User: The target is a nucleoside deaminase from Actinomycetes.

Target sequence: MDLPSEPGRQEWARDRDALMRDGTDDHPAPDLPGDPRHLQEQARTMLATALAEARAGGDEGGVPIGAALYGPDGTLWGRGRNRRVQDGDPSAHAETAAFRAAGRRPGYRGTTMVTTLSPCWYCSGLVRQFGISRLVVGEARTFHGGHDWLARHGVRIVVLDDSECVALMREFTQARPELWREDIGGAGAE

Starting minibinder: QPAALYRNDENGEPRPLTREELLARGMPPALADAMEAGPASLSEEDIAEIINFMMMDEEREAAQ

Structure prediction before any mutation:
């Protein structure tokens, strides 16, 4: 039985062979040769992982927001969902859950936080405080949190405006407007 | 509204990169067109390529 054993190889290196050779032996690292399939696999699953957490949270009767934190090599470090209802803890947002699930780490440079919805102010503070390098945002129509502030402070950001993320929150806010209002503390609540 | 990769302008204010800027940074034209056309036009594969582009663009800038 064969086990996958080289998590540091990434498909992007093959598609970008010139990038591998242009004095960058040190960024796929001597110990982390690029594996083209690993890079493609991680990028393909990042939003889907966060969205799966969001859907599971909604199925539990909670706020359907999900997140995941990926290490510098694209390895999943932690995933989580909003648990304000499930745990009775208004501070239990998806980003804090994913961060906590990642466990103790010596640093967060080169990491990626993926979230289905723009992060609130304290989750944005978490990203900034720990130097998480990248933020992938599923959508920011339902709530526009702190990602502009993060961008200003050097966090690399993409807002996808993903139609599944948008639809999930639209269905939720239409069905449970009071619960949504609780989670955003009146910051643009209707 | 379209998917957006953010960079700070000369005043330090965040803004989406334009299509021309994305192309200049090496984004494939078809992907840049899909981003400009809107999120309903983005496949799962397009989303993965956007994320990969962001990571590679960051590496390129850091190597300067």
């Amino acid at each position: 039985m064969d086990l996958p054993s080289e998590p540091g190889r990434q498909e992007w290196a093959r598609d970008r062979d010139a990038l591998m050779r242009d004095g960058t032996d040190d960024h796929p690292a001597p110990d982390l040769p690029g594996d083209p399939r690993h890079l493609q696999e991680q990028a393909r699953t990042m939003l889907a992982t966060a969205l799966a957490e969001a859907r599971a949270g909604g199925d539990e009767g909670g706020v359907p927001i999900g997140a995941a934190l990926y290490g510098p090599d694209g390895t999943l470090w932690g995933r989580g969902r909003n648990r304000r209802v499930q745990d009775g803890d208004p501070s239990a947002h998806a980003e804090t859950a994913a961060f906590r699930a990642a466990g103790r780490r010596p640093g967060y440079r080169g990491t990626t936080m993926v979230t289905t919805l723009s992060p609130c102010w304290y989750c944005s503070g978490l990203v900034r405080q720990f130097g998480i390098s990248r933020l992938v945002v599923g959508e920011a129509r339902t709530f526009h949190g702190g990602h502009d502030w993060l961008a200003r402070h050097g966090v690399r950001i993409v807002v996808l405006d993903d139609s599944e993320c948008v639809a999930l929150m639209r269905e939720f806010t239409q069905a449970r407007p009071e619960l949504w209002r609780e989670d955003i503390g009146g910051a643009g609540a209707e | 509204q379209p998917a957006a990769l953010y960079r700070n302008d000369e005043n330090g204010e965040p803004r989406p990169l334009t299509r021309e800027e994305l192309l200049a940074r090496g984004m494939p034209p078809a992907l840049a067109d899909a981003m400009e056309a809107g999120p309903a036009s983005l496949s799962e594969e397009d989303i993965a390529e956007i994320i990969n582009f962001m990571m590679m663009d960051e590496e390129r800038e850091a190597a300067q």

All structures and binding outcomes here are computed predictions, not measurements.

Binder E13 forms a salt bridge with target R152. Is E13D predicted to make the binder stick better?

Advisor: No, predicted binding stays roughly where it was. The shorter D13 still reaches that arginine, so either acid seems to serve. E13 stays.

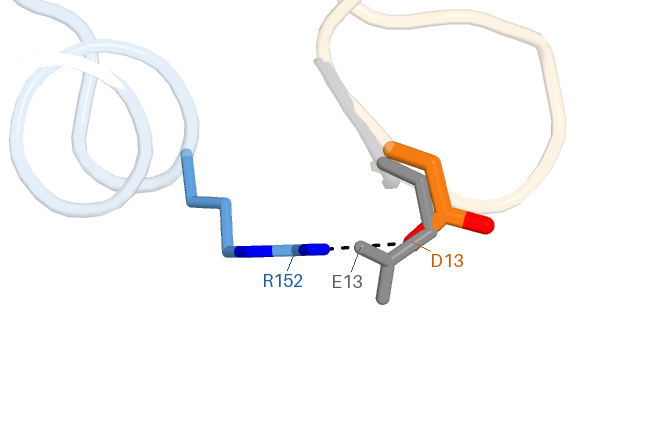
E13D beside target R152, with the old side chain gray, the new one orange and target residues blue. Each close-up shows one of several predicted models, with close polar atoms joined by dashes; a bond that most other predictions lack is treated as absent in the text.

User: Binder L5, on the first strand, rests against target V158. Judge L5F: does predicted binding drop?

Advisor: Yes, it drops. F5 still meets V158, but binder M54 loses contact with target I157. The ring may be too bulky here, and L5 stays.

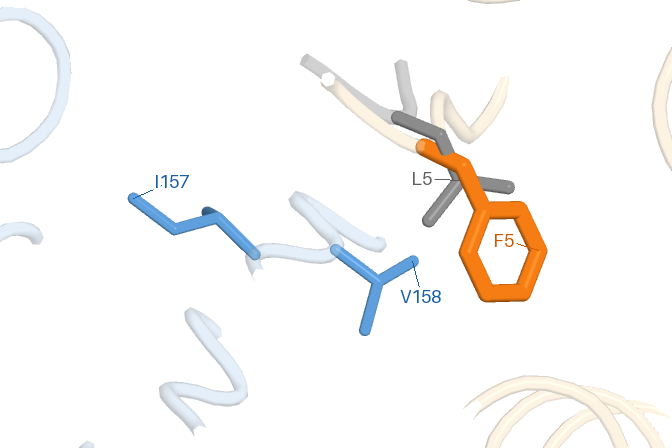
L5F with target I157 and V158.

User: Binder E61, on the third helix, pairs with target R156. Is it true that E61D would leave binding unaffected?

Advisor: Yes, essentially unaffected in the prediction. D61 preserves the salt bridge, which may matter more than side-chain length. The working design keeps E61.

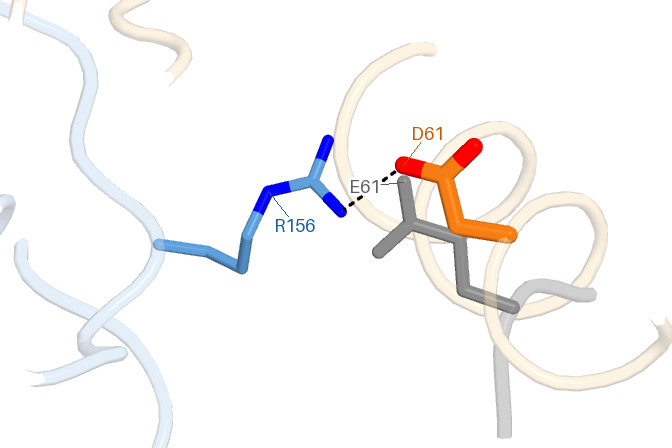
E61D with target R156.

User: Back to binder L5, against target V158. True or false: L5I weakens predicted binding.

Advisor: False, it strengthens it, and L5I enters the working design. I5 touches the same valine, so contacts alone don't explain the gain. Isoleucine's β-branched shape favors strands and may steady this one.

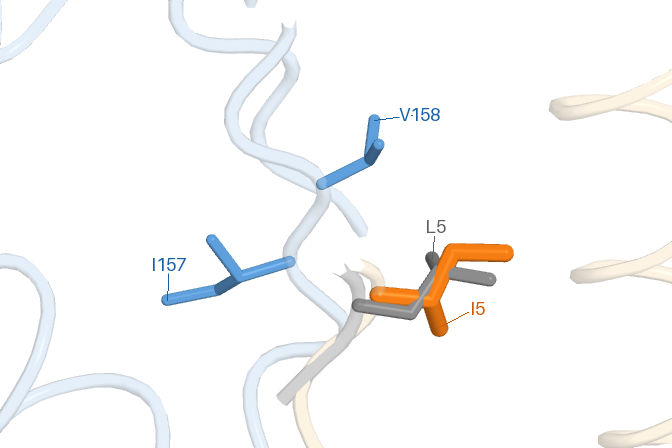
L5I with target I157 and V158.

User: Binder A4 makes a backbone hydrogen bond with target V159. Up, down or flat: how does A4K affect predicted binding?

Advisor: Up, so A4K is carried forward. The backbone bond persists, and binder Q1 now touches target D161. Lysine forms no salt bridge, though its charge may suit the acidic target loop nearby.

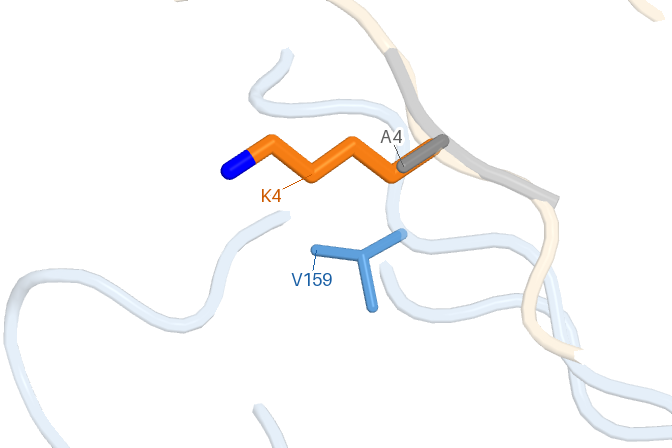
A4K with target V159.

User: Binder E45 grazes target R44, while binder E58 lies against target R134 and R156, forming a salt bridge with R134. Tell me plainly whether E45Q/E58D helps or harms.

Advisor: It harms predicted binding greatly and is discarded. Q45 hydrogen-bonds to R44, and D58 pairs with both R134 and R156 but no longer packs against R134. That lost packing might matter, though the two edits cannot be separated.

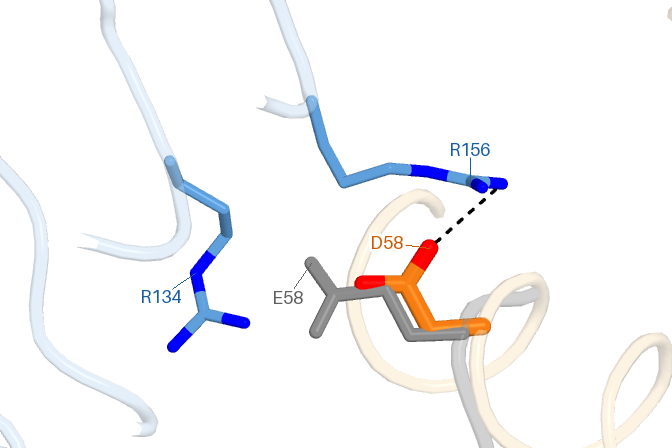
E58D with target R134 and R156.

User: Binder N52 only brushes target Q40. Does N52V improve predicted binding?

Advisor: No, it stays about level. V52 settles against target L39 and Q40, while binder E58 loses its packing on target R134, perhaps an even trade. N52 remains.

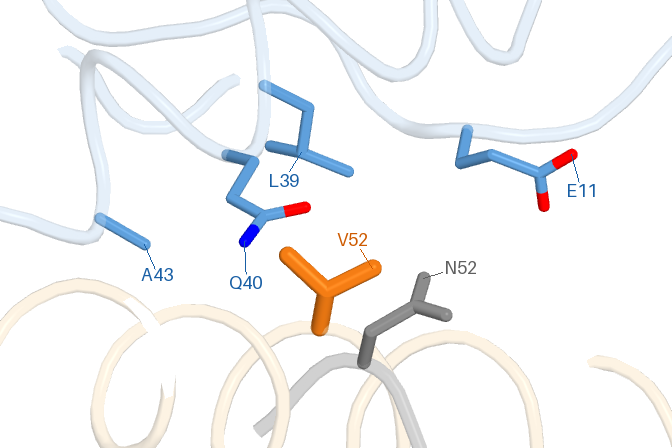
N52V with target E11, L39, Q40 and A43.

User: Binder A3, just before the first strand, touches target L160. Judge A3W: does predicted binding fall?

Advisor: Yes, steeply, so A3 stays. W3 still touches L160 and contacts appear elsewhere, but binder N8 loses its hydrogen bond to target R152, and binder P14 leaves target D148. The large ring probably disturbs how the strands sit.

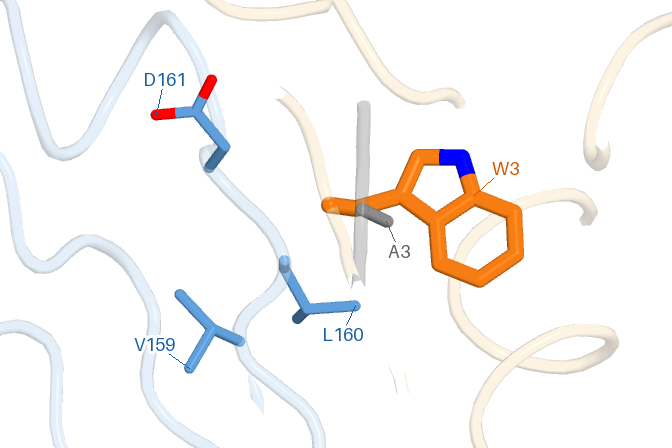
A3W with target V159, L160 and D161.

User: Binder E45 makes only glancing contact with target R44. Would E45A leave binding unaffected?

Advisor: Yes, the prediction hardly moves, and the edit is not kept. A45 is just as peripheral. This acid appears dispensable, which casts suspicion on E58D in the earlier pair without proving it responsible.

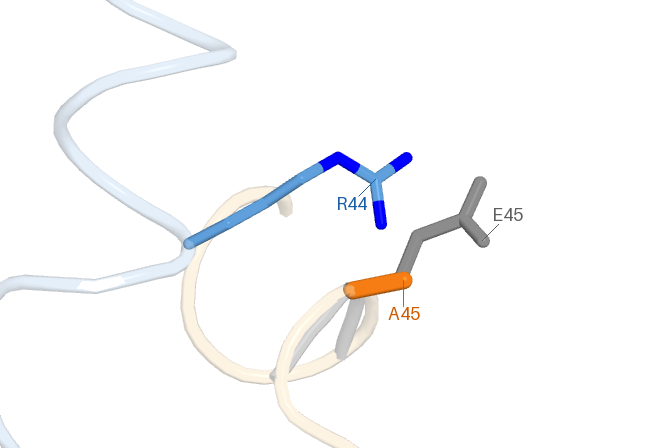
E45A near target R44, with the old binder overlaid on the new pose.

User: Binder P14, on the second strand, nestles against target D148, A151 and R152. True or false: P14N weakens predicted binding.

Advisor: True, and P14 stays. N14 loses D148, while binder N8 loses its bond to target A151 and binder E13 its salt bridge to target R152. Proline's rigid ring likely fits this helix surface and positions its neighbors.

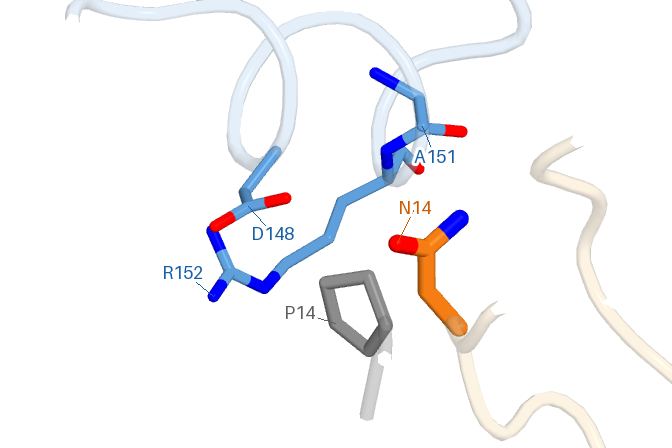
P14N with target D148, A151 and R152.

User: Binder M55 touches target L39 and R134. Up, down or flat for M55D?

Advisor: Flat, in the prediction. D55 gives up L39 and forms salt bridges with target R134 and R156, while the binder's pose shifts. The new charge pairs may merely offset lost packing. The working design keeps M55.

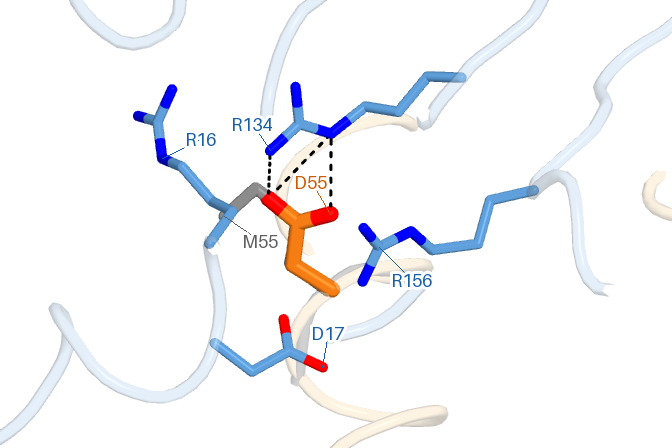
M55D with target R16, D17, R134 and R156, the old binder overlaid on the new pose.

User: Binder E58 lies against target R134 and R156 and pairs with the former's charge. Does E58N help or harm?

Advisor: It harms predicted binding, so E58 stays. N58 touches and hydrogen-bonds to R156 but loses R134. Since aspartate keeps the charge and also appears in a poorer variant, glutamate's length may matter alongside its charge.

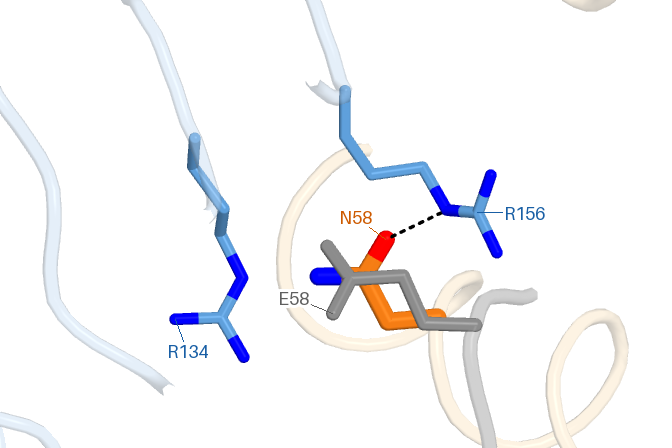
E58N with target R134 and R156.

User: Binder K4 bonds through its backbone to target V159, and binder E61 pairs with target R156. Does K4E/E61R make the binder stick better?

Advisor: No, predicted binding is far worse, and neither edit is kept. E4 retains the backbone bond, but R61 replaces a salt bridge with like charges side by side. E4 also brings an acid toward an acidic target loop. Either reversal could contribute.

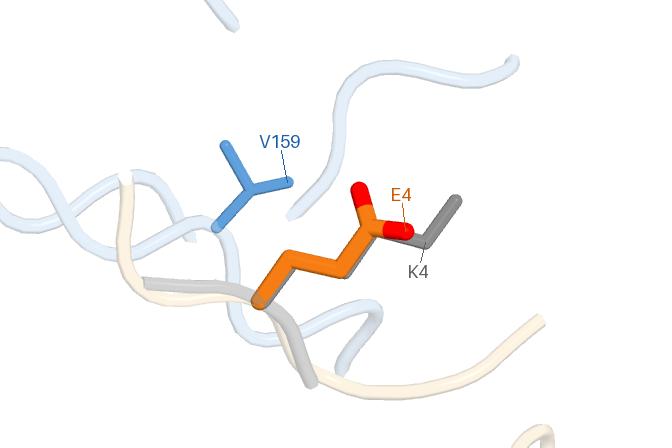
K4E with target V159.

User: Binder P2 skims target V159 and D161, and binder E49 has no consistent target contact. Judge P2G/E49A: does predicted binding drop?

Advisor: No, it climbs, and both edits join the working design. G2 makes a backbone hydrogen bond to D161, while A49 remains off the interface. In a binder loop, P39 gains target R141 and A40 hydrogen-bonds to target S163. Glycine's flexibility may allow this fit, but neither edit is tested alone.

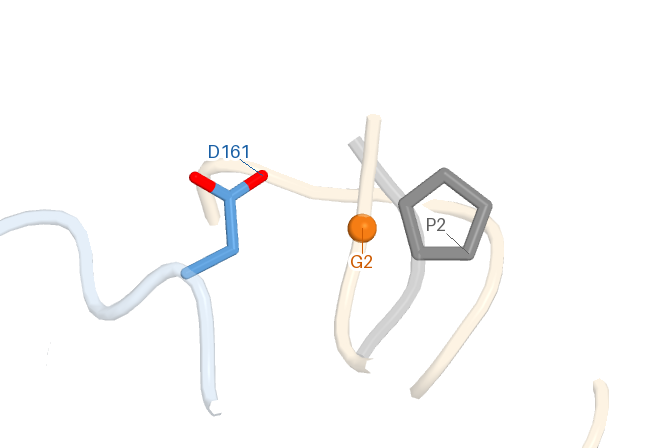
P2G with target D161.

User: Binder A40 now holds target S163 through backbone hydrogen bonds. Is it true that A40D leaves binding unaffected?

Advisor: No, binding is expected to drop, so A40 stays. D40 bonds to S163, but the backbone pairing disappears and binder P39 loses target R141 and D161. An acid may sit poorly beside this acidic loop.

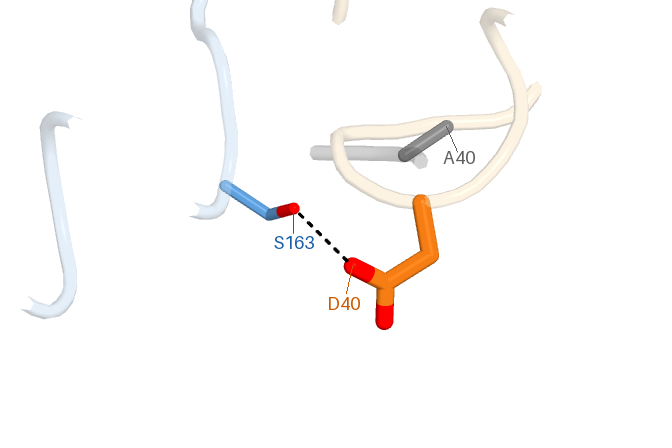
A40D with target S163, the old binder overlaid on the new pose.

User: Binder Q1 lightly touches target R141 and D161, and binder A48 sits against target A43 and R44. True or false: Q1L/A48T weakens predicted binding.

Advisor: True, and the pair is dropped. Both positions keep their partners, but binder A40 and S41 lose their backbone bonds to target S163. Threonine may crowd the meeting helices, though Q1L could also be responsible.

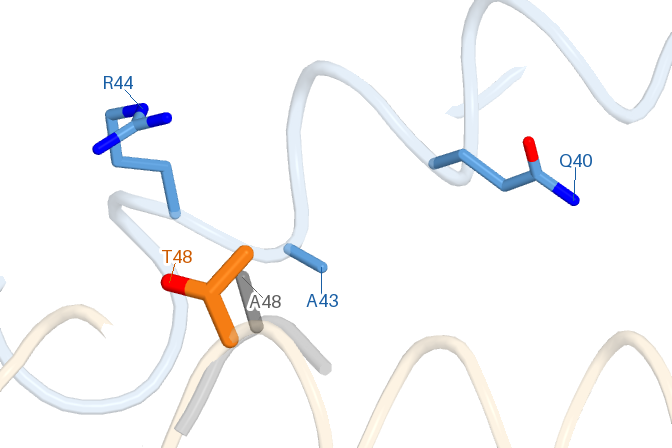
A48T with target Q40, A43 and R44.

User: Binder M54 lies across target R134, R156, I157 and V158. Up, down or flat for M54Y?

Advisor: Predicted binding goes down, so M54 stays. Y54 keeps those partners and adds a hydrogen bond to the R156 backbone. However, backbone bonds to target S163 are lost, as is binder E44's salt bridge with target R44. The rigid ring may nudge the helix where methionine can flex.

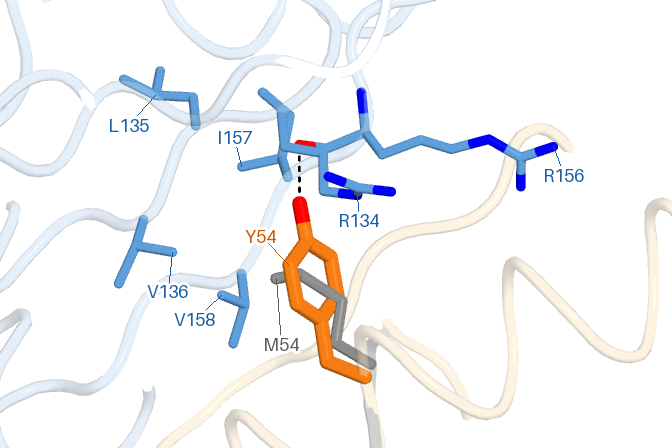
M54Y with target R134, L135, V136, R156, I157 and V158, the old binder overlaid on the new pose.

User: Binder P39 tucks against target R141, D161 and S163. Does P39W help or harm?

Advisor: It harms predicted binding and is not kept. W39 merely grazes D161, and binder E44 loses its salt bridge with target R44. Tryptophan seems unable to fit where compact proline does.

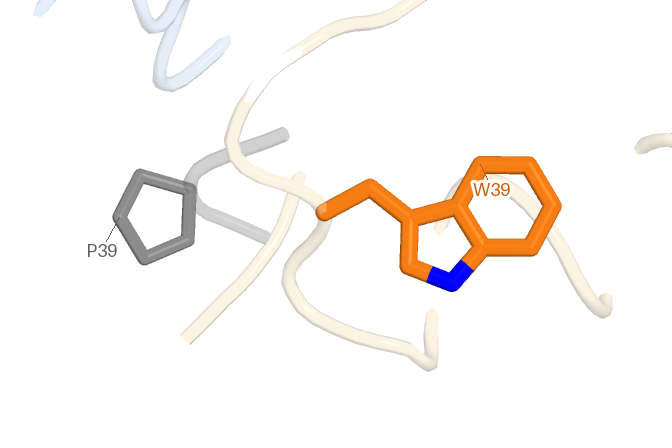
P39W, with the old binder overlaid on the new pose and no target residue close enough to draw.

User: Which design is best overall, and what does this target want?

Advisor: The best carries P2G/A4K/L5I/E49A. It is predicted to bind far better than the start, with a confidently modelled interface.

Final sequence: QGAKIYRNDENGEPRPLTREELLARGMPPALADAMEAGPASLSEEDIAAIINFMMMDEEREAAQ

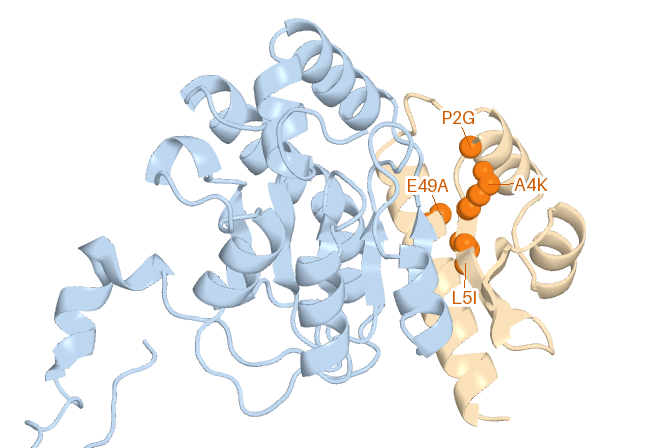
The final complex, with the target pale blue, the binder pale orange and side chains that differ from the start as orange spheres.

The predictions favor a binder strand that pairs with target I157 and V159 through the backbones of Y6 and K4, with lysine preferred to alanine at 4 and β-branched isoleucine at 5 against target V158. Compact residues suit the binder's loops: G2 and A3 meet target D161 and L160, while P39 and A40 meet the region around target S163. Binder P14 fits the target helix bearing A151 and R152.

On the binder's third helix, they favor nonpolar I47, A48, I50, I51 and flexible M54 against the target's helix and strands. Acids should face the target's arginines: binder 13 at R152, 44 at R44, 58 at R134 and 61 at R156. Aspartate is tolerated at 13 and 61, whereas 58 appears to need glutamate. Binder positions 45, 52 and 55 accept the single edits tried without gain.

The predictions argue against aromatic rings at binder positions 3, 5, 39 and 54, asparagine at 14 or 58, an acid at 40, and reversing the charges at 4 and 61 together. An added hydrogen bond or salt bridge seems to offer little when it disturbs the surrounding fit.